Interviewer: A phenylalanine side chain stands out from one helix of this site, among isoleucines and leucines. The target is bacteriohemerythrin from Bacteroidales, possibly just one domain of it, and the binder is a 67-residue minibinder.

The target sequence is MKIVEWSPKYSVSIKSIDDDHIKLLNTINKLFDSISKGKANAVIYDILNELEQYSNFHFNREETFFRQTNYPESVEHIKEHEAFKQKIQEIKKEVSDNKSIAIPELLGFLSSWLKDHIANSDKAYEEHFKKHGVV

The starting binder is SKAELEKELKRLKAEKARIDRAYDDAMARYYAGEQTHAIILLVALLIKEQFKVDDKIDDVERQIAAQ

The predicted pose of the binder on its target:
Amino acid sequence: MKIVEWSPKYSVSIKSIDDDHIKLLNTINKLFDSISKGKANAVIYDILNELEQYSNFHFNREETFFRQTNYPESVEHIKEHEAFKQKIQEIKKEVSDNKSIAIPELLGFLSSWLKDHIANSDKAYEEHFKKHGVV
Amino acid sequence: SKAELEKELKRLKAEKARIDRAYDDAMARYYAGEQTHAIILLVALLIKEQFKVDDKIDDVERQIAAQ
């Protein structure tokens, strides 16, 4: 069961980054499907591990391109990446304390991340990266 | 027409406001201690409805901008 489908609004026209975004969509849909089946507690650690992996590879990829192209908004963008990492650690702590509060909190956070960061902040660098030869 | 698109946009934004209020209410119930599977599922379904209405708003706004 899916909460979100891939759409051009999530694309920044760079295959490696778009593949990262697709992985995130798949993780969000995995969480949603588990909630619909009443099994979110059984998969929450796998979801959190996938999100940590995403943040390690995806943010490093983007931040490398920011440095290579001198992206003007890199400082503000990196602050959003740090906030993501902090939020995931907070949720991991809640899960380790056996609090079910983490499940809807995580889904709401990821939904906002798609809308506000992926579809907005990442979209904002698309033209700059294209102009500077990032493919 | 542009007038028809703007009327539809107003309707969609009212729908979004209702969905957002329902989401806020469900989360408030959850934080107040009603931490049931039913509330968790309701929150997830309201987030799905937010995606749907946001997509429709984006589409109508794109059509208005093309006028």

How do they meet?

Designer: Every structure and outcome here is computed, with nothing measured experimentally. That phenylalanine, target Phe32, forms a hydrophobic patch with Ile3, Ile35 and Leu107. The binder's second helix lies across it and offers acidic side chains to target Lys9 and Lys115, while its first helix reaches target Ser100, Ile101 and Pro104. Each variant is compared with the baseline, the best binder so far.

Interviewer: What comes of changing the binder's methionine 27 to isoleucine, tyrosine 31 to serine and phenylalanine 51 to tryptophan?

Designer: Predicted binding is reduced. On the second helix, Trp51 hydrogen bonds to target Tyr10 but leaves Ile3 and Leu114. On the first, Ile27 keeps target Pro104, while little Ser31 loses Ile101, as does its neighbour Tyr30. The gains apparently cannot cover the losses.

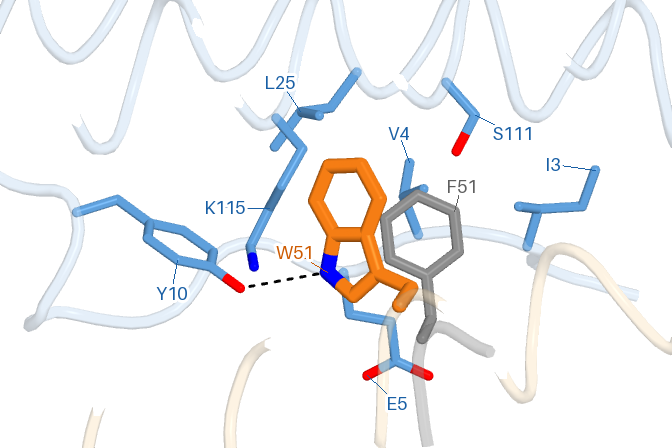
Phenylalanine 51 to tryptophan near target Ile3 and Tyr10, with the old side chain gray, the new one orange and target residues blue. These views use one predicted model apiece and draw its polar contacts as dashes; the text follows the consensus of the predictions, so the two can differ.

Interviewer: And glutamine 35 to glutamate, leucine 41 to lysine and isoleucine 47 to methionine?

Designer: That ranks worse. Glu35, in the binder's loop, gains a hydrogen bond to target Ser100, and Lys41 stays peripheral. Met47, on the second helix, trades target Ile3 for Gly108, so the branched isoleucine may fit the patch better.

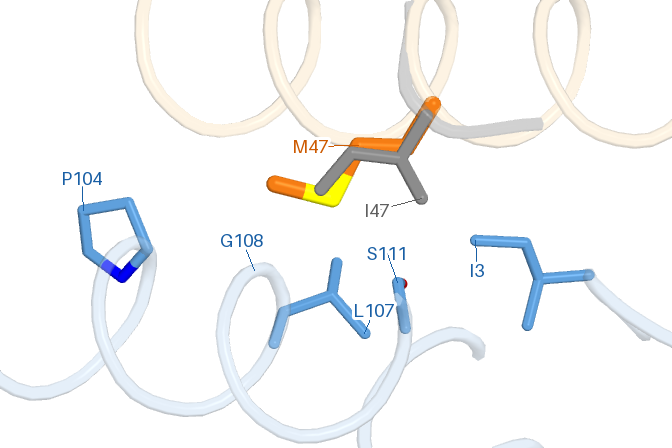
Isoleucine 47 to methionine near target Ile3, Leu107 and Gly108.

Interviewer: What about tyrosine 30 to tryptophan, tyrosine 31 to arginine and glutamate 34 to aspartate?

Designer: Predicted binding is essentially unchanged. Trp30 gives up the tyrosine's hydrogen bonds to the target backbone at Ser100 and Ile101. Arg31 forms a salt bridge with target Glu105, which may compensate. Loop position 34 makes no lasting contact either way.

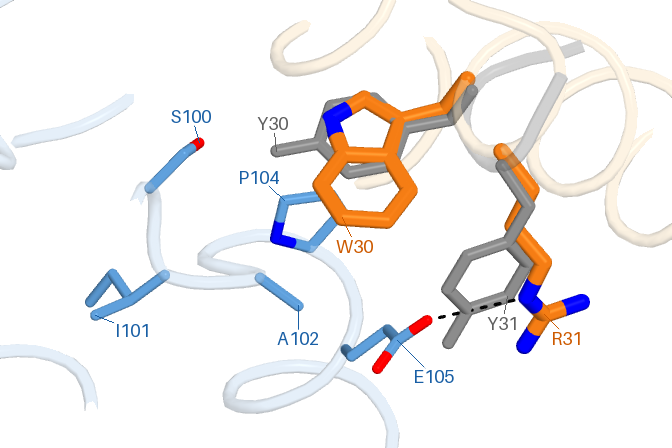
Tyrosine 30 to tryptophan and tyrosine 31 to arginine near target Ile101, Pro104 and Glu105.

Interviewer: Suppose we take isoleucine 40 to methionine, phenylalanine 51 to aspartate and aspartate 54 to valine.

Designer: Together they are predicted to weaken binding. Asp51 takes over the salt bridge to target Lys115 that Val54 cannot make, but abandons the ring's hydrophobic contacts. Met40, early in the second helix, shifts from target Ile35 to Ile103 and Pro104.

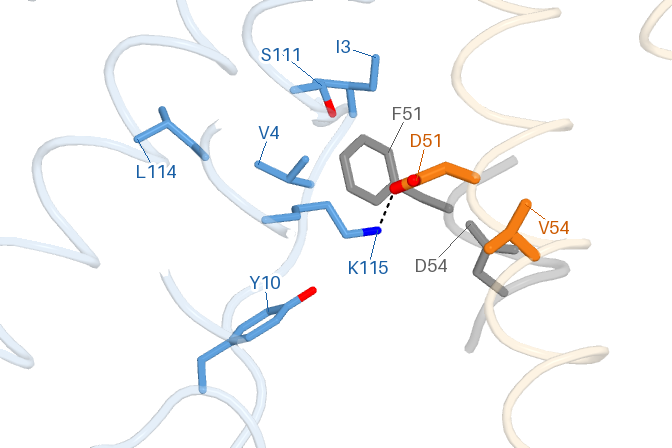
Phenylalanine 51 to aspartate and aspartate 54 to valine near target Ile3 and Lys115.

Interviewer: How about isoleucine 40 to valine, leucine 41 to methionine and phenylalanine 51 to tyrosine?

Designer: The variant ranks worse, for no clear reason in the contacts. Val40 keeps target Ile35, Met41 settles against Ile35 and Ser36, and Tyr51 hydrogen bonds to Ser111, though it loses Lys115.

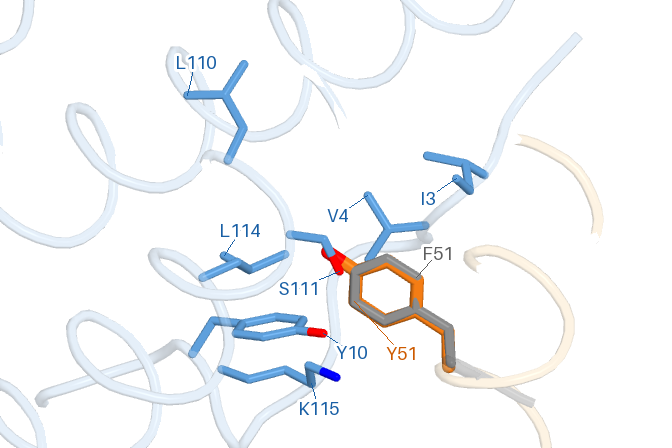
Phenylalanine 51 to tyrosine near target Ser111, Leu114 and Lys115.

Interviewer: Then alanine 44 to methionine, glutamine 50 to alanine and aspartate 58 to valine?

Designer: Predicted binding is reduced. Ala44 sits against target Phe32 and Ile35. Methionine reaches further, but binder Tyr30 loses its backbone hydrogen bonds, so the bulk may shift the binder. Val58 also drops a salt bridge to target Lys9, and Ala50 loses a faint contact with Lys115.

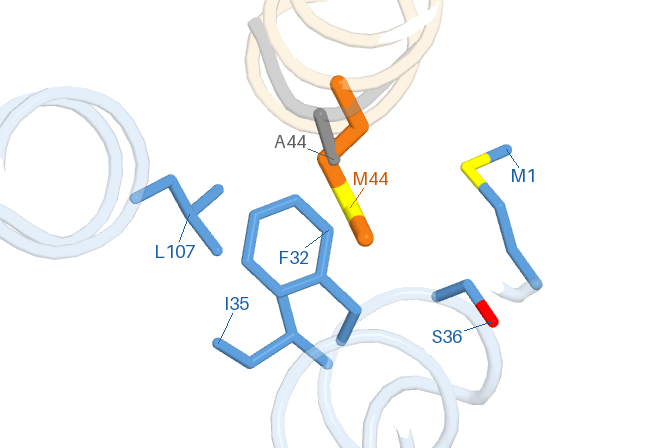
Alanine 44 to methionine near target Phe32, Ile35 and Leu107.

Interviewer: What do glutamine 35 to histidine, valine 60 to alanine and arginine 62 to glutamate do?

Designer: They leave the ranking about level. His35 rests against target Ser100 and hydrogen bonds to it, where glutamine only grazed it. Positions 60 and 62, far along the second helix, are outside the interface.

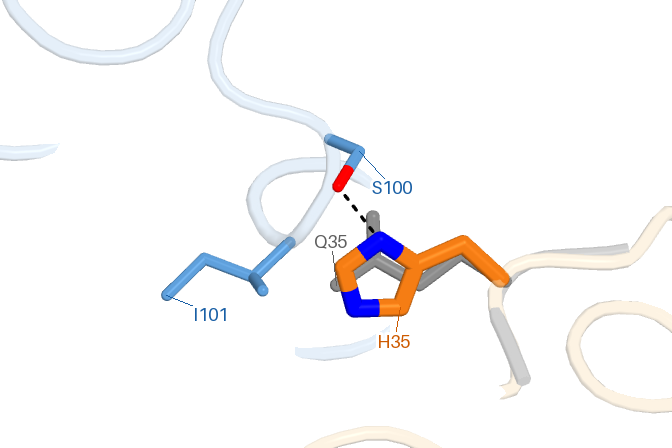
Glutamine 35 to histidine near target Ser100 and Ile101.

Interviewer: And valine 43 to alanine, phenylalanine 51 to asparagine and aspartate 55 to glutamate?

Designer: Predicted binding hardly moves. Ala43 still meets target Pro104, and Glu55 still pairs with Lys9. Asn51 replaces all the ring's packing with a hydrogen bond to target Ser111, suggesting that an aromatic is dispensable there.

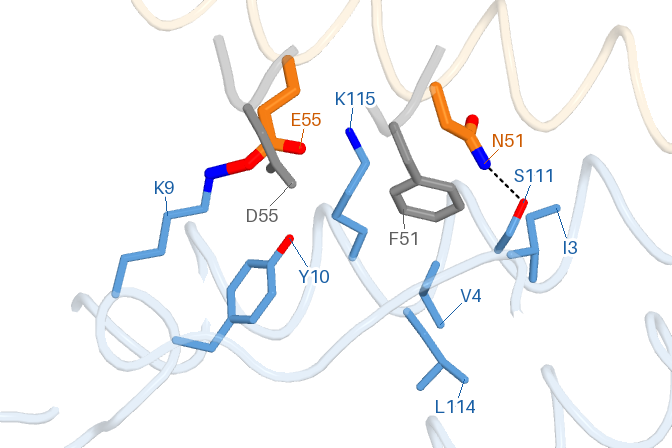
Phenylalanine 51 to asparagine and aspartate 55 to glutamate near target Ser111 and Lys9.

Interviewer: Consider glutamine 35 to methionine, isoleucine 47 to threonine and lysine 48 to tryptophan.

Designer: That set is predicted to weaken binding. Met35 touches target Ser100 and Trp48 spreads across the patch, but the lysine's hydrogen bond to the backbone of target Lys2 disappears. The smaller, polar Thr47 loses target Ile3. Either loss could matter.

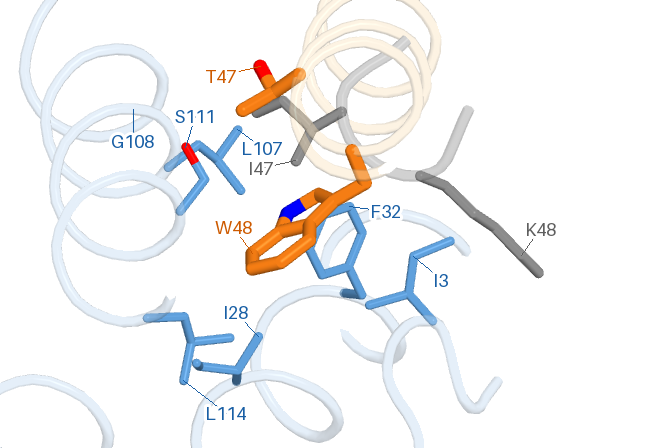
Lysine 48 to tryptophan and isoleucine 47 to threonine near target Ile3, Phe32 and Leu107.

Interviewer: What about glutamine 35 to histidine, phenylalanine 51 to leucine and aspartate 59 to leucine?

Designer: Predicted binding is improved, and all three enter the baseline. His35 again bonds to target Ser100, Leu51 keeps only Ile3, and Leu59 has no stable partner. Binder Asp58 even loses its salt bridge, so the contacts don't explain the gain. His35 brought no improvement earlier, which points tentatively to the leucines.

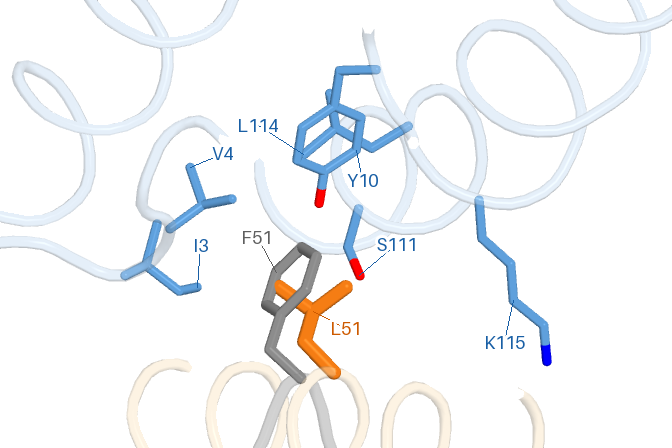
Phenylalanine 51 to leucine near target Ile3, Ser111 and Lys115.

Interviewer: From there, alanine 44 to valine, leucine 45 to valine and lysine 48 to arginine?

Designer: This ranks far worse. Val44 adds target Ile3 and Leu107, but Val45 loses its slight contact with Phe32, and Arg48 misses both Phe32 and the Lys2 backbone. A branched side chain at 44 may crowd its neighbours, and valine also favors helices less than alanine does.

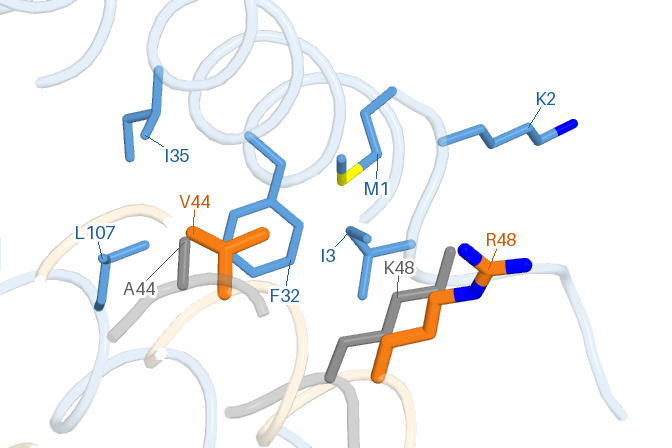
Alanine 44 to valine and lysine 48 to arginine near target Lys2, Ile3 and Phe32.

Interviewer: And tyrosine 31 to arginine, lysine 48 to arginine and aspartate 54 to histidine?

Designer: These are predicted to strengthen binding, and all join the baseline. With Ala44 and Leu45 intact, Arg48 keeps the bond to target Lys2 and lies along Ile3 and Phe32, so arginine itself probably wasn't the earlier problem. Arg31 only brushes target Ile101. His54 leans against target Lys115 instead of forming a salt bridge, and binder Lys16 no longer sits near that like charge. No single substitution can claim the credit.

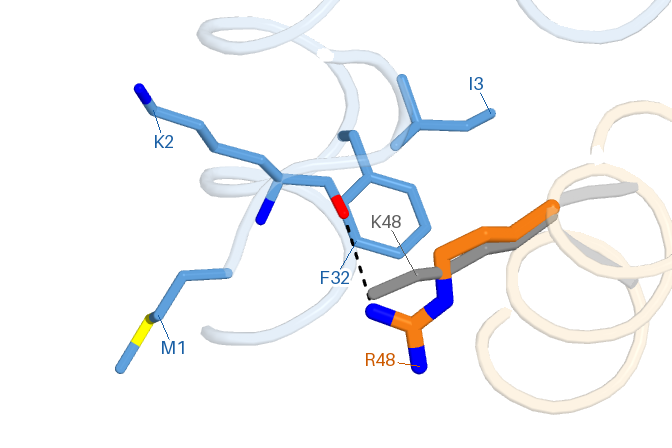
Lysine 48 to arginine near target Lys2, Ile3 and Phe32.

Interviewer: What happens with histidine 37 to tyrosine, isoleucine 40 to methionine and arginine 48 to histidine?

Designer: Predicted binding is reduced. Tyr37, at the start of the second helix, gains a hydrogen bond to the backbone of target Ser36. However, Met40 loses target Pro104, and His48, probably too short, misses the Lys2 backbone.

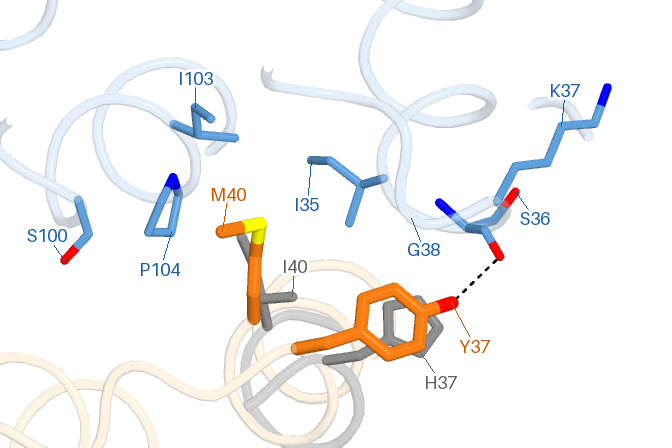
Isoleucine 40 to methionine and histidine 37 to tyrosine near target Ile35, Ser36 and Pro104.

Interviewer: And leucine 41 to phenylalanine, arginine 48 to glutamate and leucine 51 to proline?

Designer: The ranking is far worse, and the binder cannot be placed reliably. Contacts with target Ser36, Lys2 and Ile3 are all at stake. Proline tends to break helices, and glutamate cannot donate arginine's hydrogen bond, so both are plausible causes.

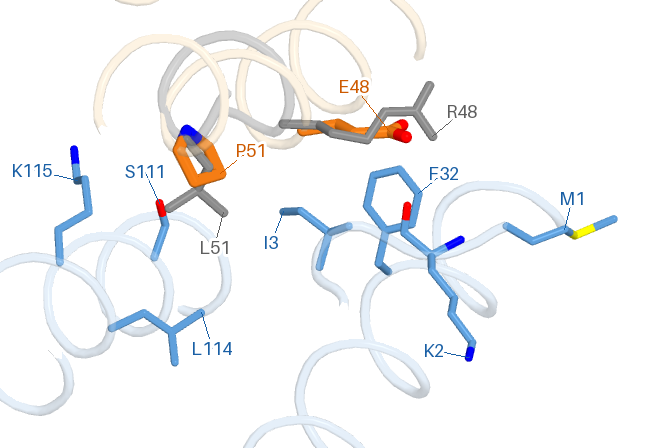
Arginine 48 to glutamate and leucine 51 to proline, overlaid on the baseline pose near target Lys2, Ile3 and Ser111.

Interviewer: How do methionine 27 to glutamine, leucine 41 to lysine and isoleucine 47 to glutamine fare?

Designer: They are predicted to weaken binding greatly. Gln47 bonds to the backbone of target Pro104 but leaves Ile3, Gln27 only skims Pro104, and Lys41 keeps Ser36. Binder Ile40 also loses target Ile35 and Ile103. Polar groups seem poor replacements against this greasy surface.

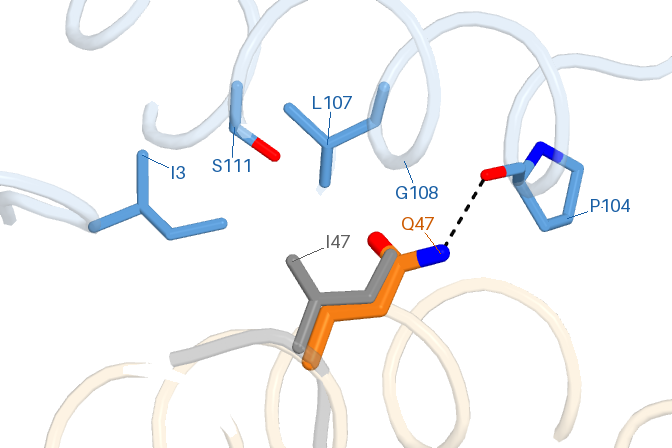
Isoleucine 47 to glutamine near target Ile3, Pro104 and Leu107.

Interviewer: What of histidine 37 to threonine, isoleucine 40 to phenylalanine and arginine 48 to isoleucine?

Designer: Predicted binding is sharply reduced, with no dependable arrangement to inspect. Ile48 has no side-chain donor for target Lys2, and Phe40 may be too bulky between Ile35 and Pro104. What Thr37 does beside target Ser36 is unknown.

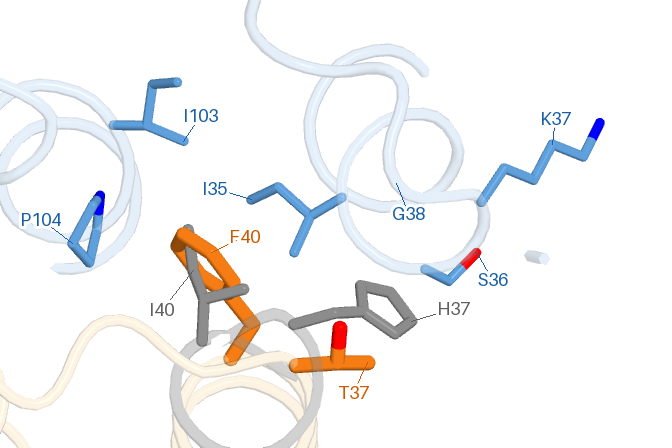
Isoleucine 40 to phenylalanine and histidine 37 to threonine near target Ile35, Ser36 and Pro104.

Interviewer: And aspartate 25 to asparagine, tyrosine 30 to tryptophan and leucine 51 to phenylalanine?

Designer: That ranks far worse. Asn25 stays off the interface, and Phe51 recovers its broad contacts. But Trp30 cannot keep the hydrogen bonds to target Ser100, and binder Arg48 loses its bond to target Lys2. Trp30 was tolerated earlier, so the combination may be responsible.

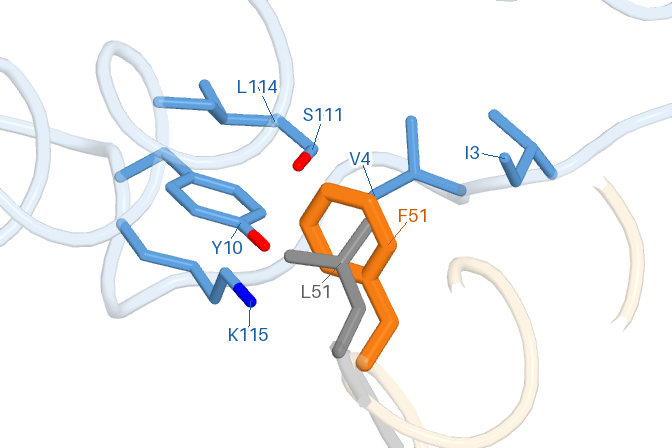
Leucine 51 to phenylalanine near target Ile3, Val4 and Leu114.

Interviewer: What about histidine 35 to threonine, isoleucine 47 to phenylalanine and arginine 48 to tyrosine?

Designer: Predicted binding is much reduced, and the complex is too uncertain to read. Adjacent rings may overfill the space by target Ile3, Phe32 and Leu107, while Thr35 may fall short of Ser100.

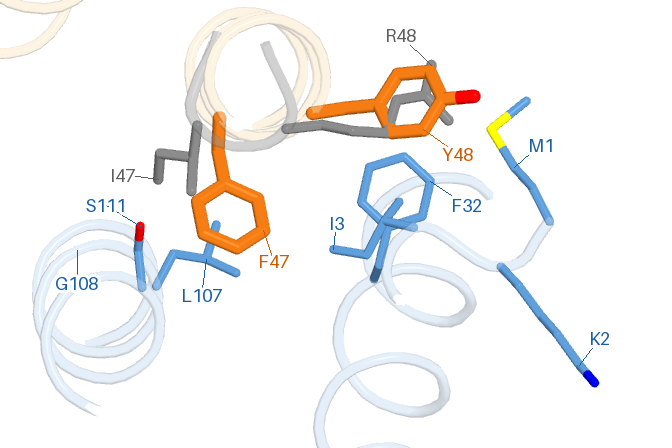
Isoleucine 47 to phenylalanine and arginine 48 to tyrosine near target Ile3, Phe32 and Leu107.

Interviewer: And tyrosine 30 to phenylalanine, histidine 35 to leucine and aspartate 55 to lysine?

Designer: The variant ranks far worse. Phe30 keeps the ring contacts, but neither it nor Leu35 can hydrogen bond to target Ser100. Lys55 replaces the salt bridge to target Lys9 with a like charge. These polar losses probably add up.

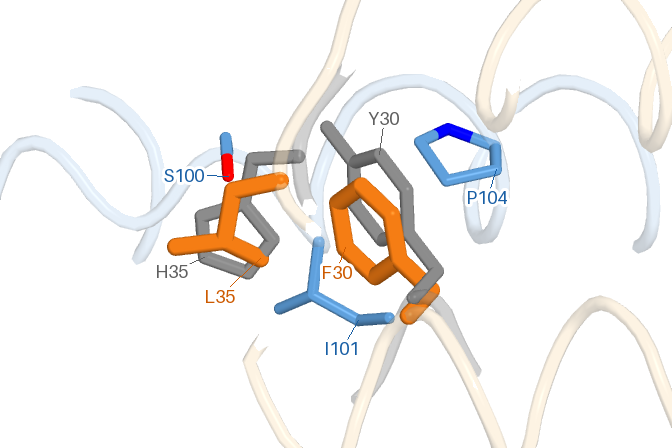
Tyrosine 30 to phenylalanine and histidine 35 to leucine near target Ser100, Ile101 and Pro104.

Interviewer: Which design comes out best?

Designer: The baseline carrying Arg31, His35, Arg48, Leu51, His54 and Leu59. It ranks better than the start and has a confidently predicted interface.

Its sequence is SKAELEKELKRLKAEKARIDRAYDDAMARYRAGEHTHAIILLVALLIREQLKVHDKIDLVERQIAAQ

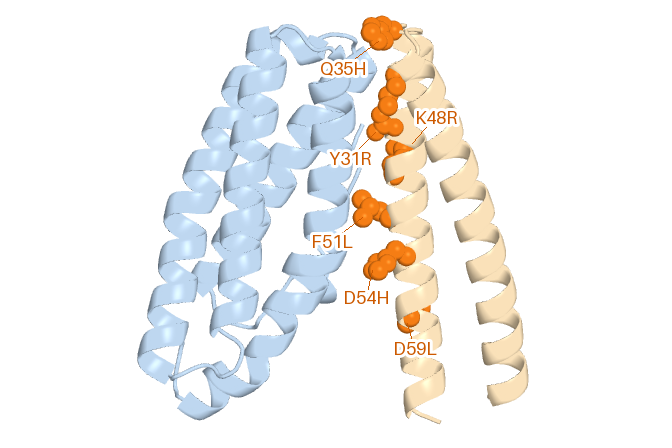
The final complex, with the target pale blue, the binder pale orange and side chains that differ from the start as orange spheres.

Interviewer: So what does this target want from a binder?

Designer: The predictions favor compact hydrophobic side chains at the centre: binder Ile40 against target Ile35, Ile103 and Pro104, Ala44 against Phe32, and Ile47 and Leu51 against Ile3. Around them, they favor a long hydrogen-bond donor at binder position 48, arginine or lysine, for the target Lys2 backbone. Binder Tyr30 and His35 supply polar groups for target Ser100, and an acid at 55 pairs with target Lys9.

They disfavor enlarging binder position 44, replacing either central isoleucine, placing an aromatic at 48, putting proline in the helix or facing target Lys9 with a positive charge. Since substitutions come in groups, these preferences remain inferences, but extra contacts alone repeatedly fail to improve predicted binding.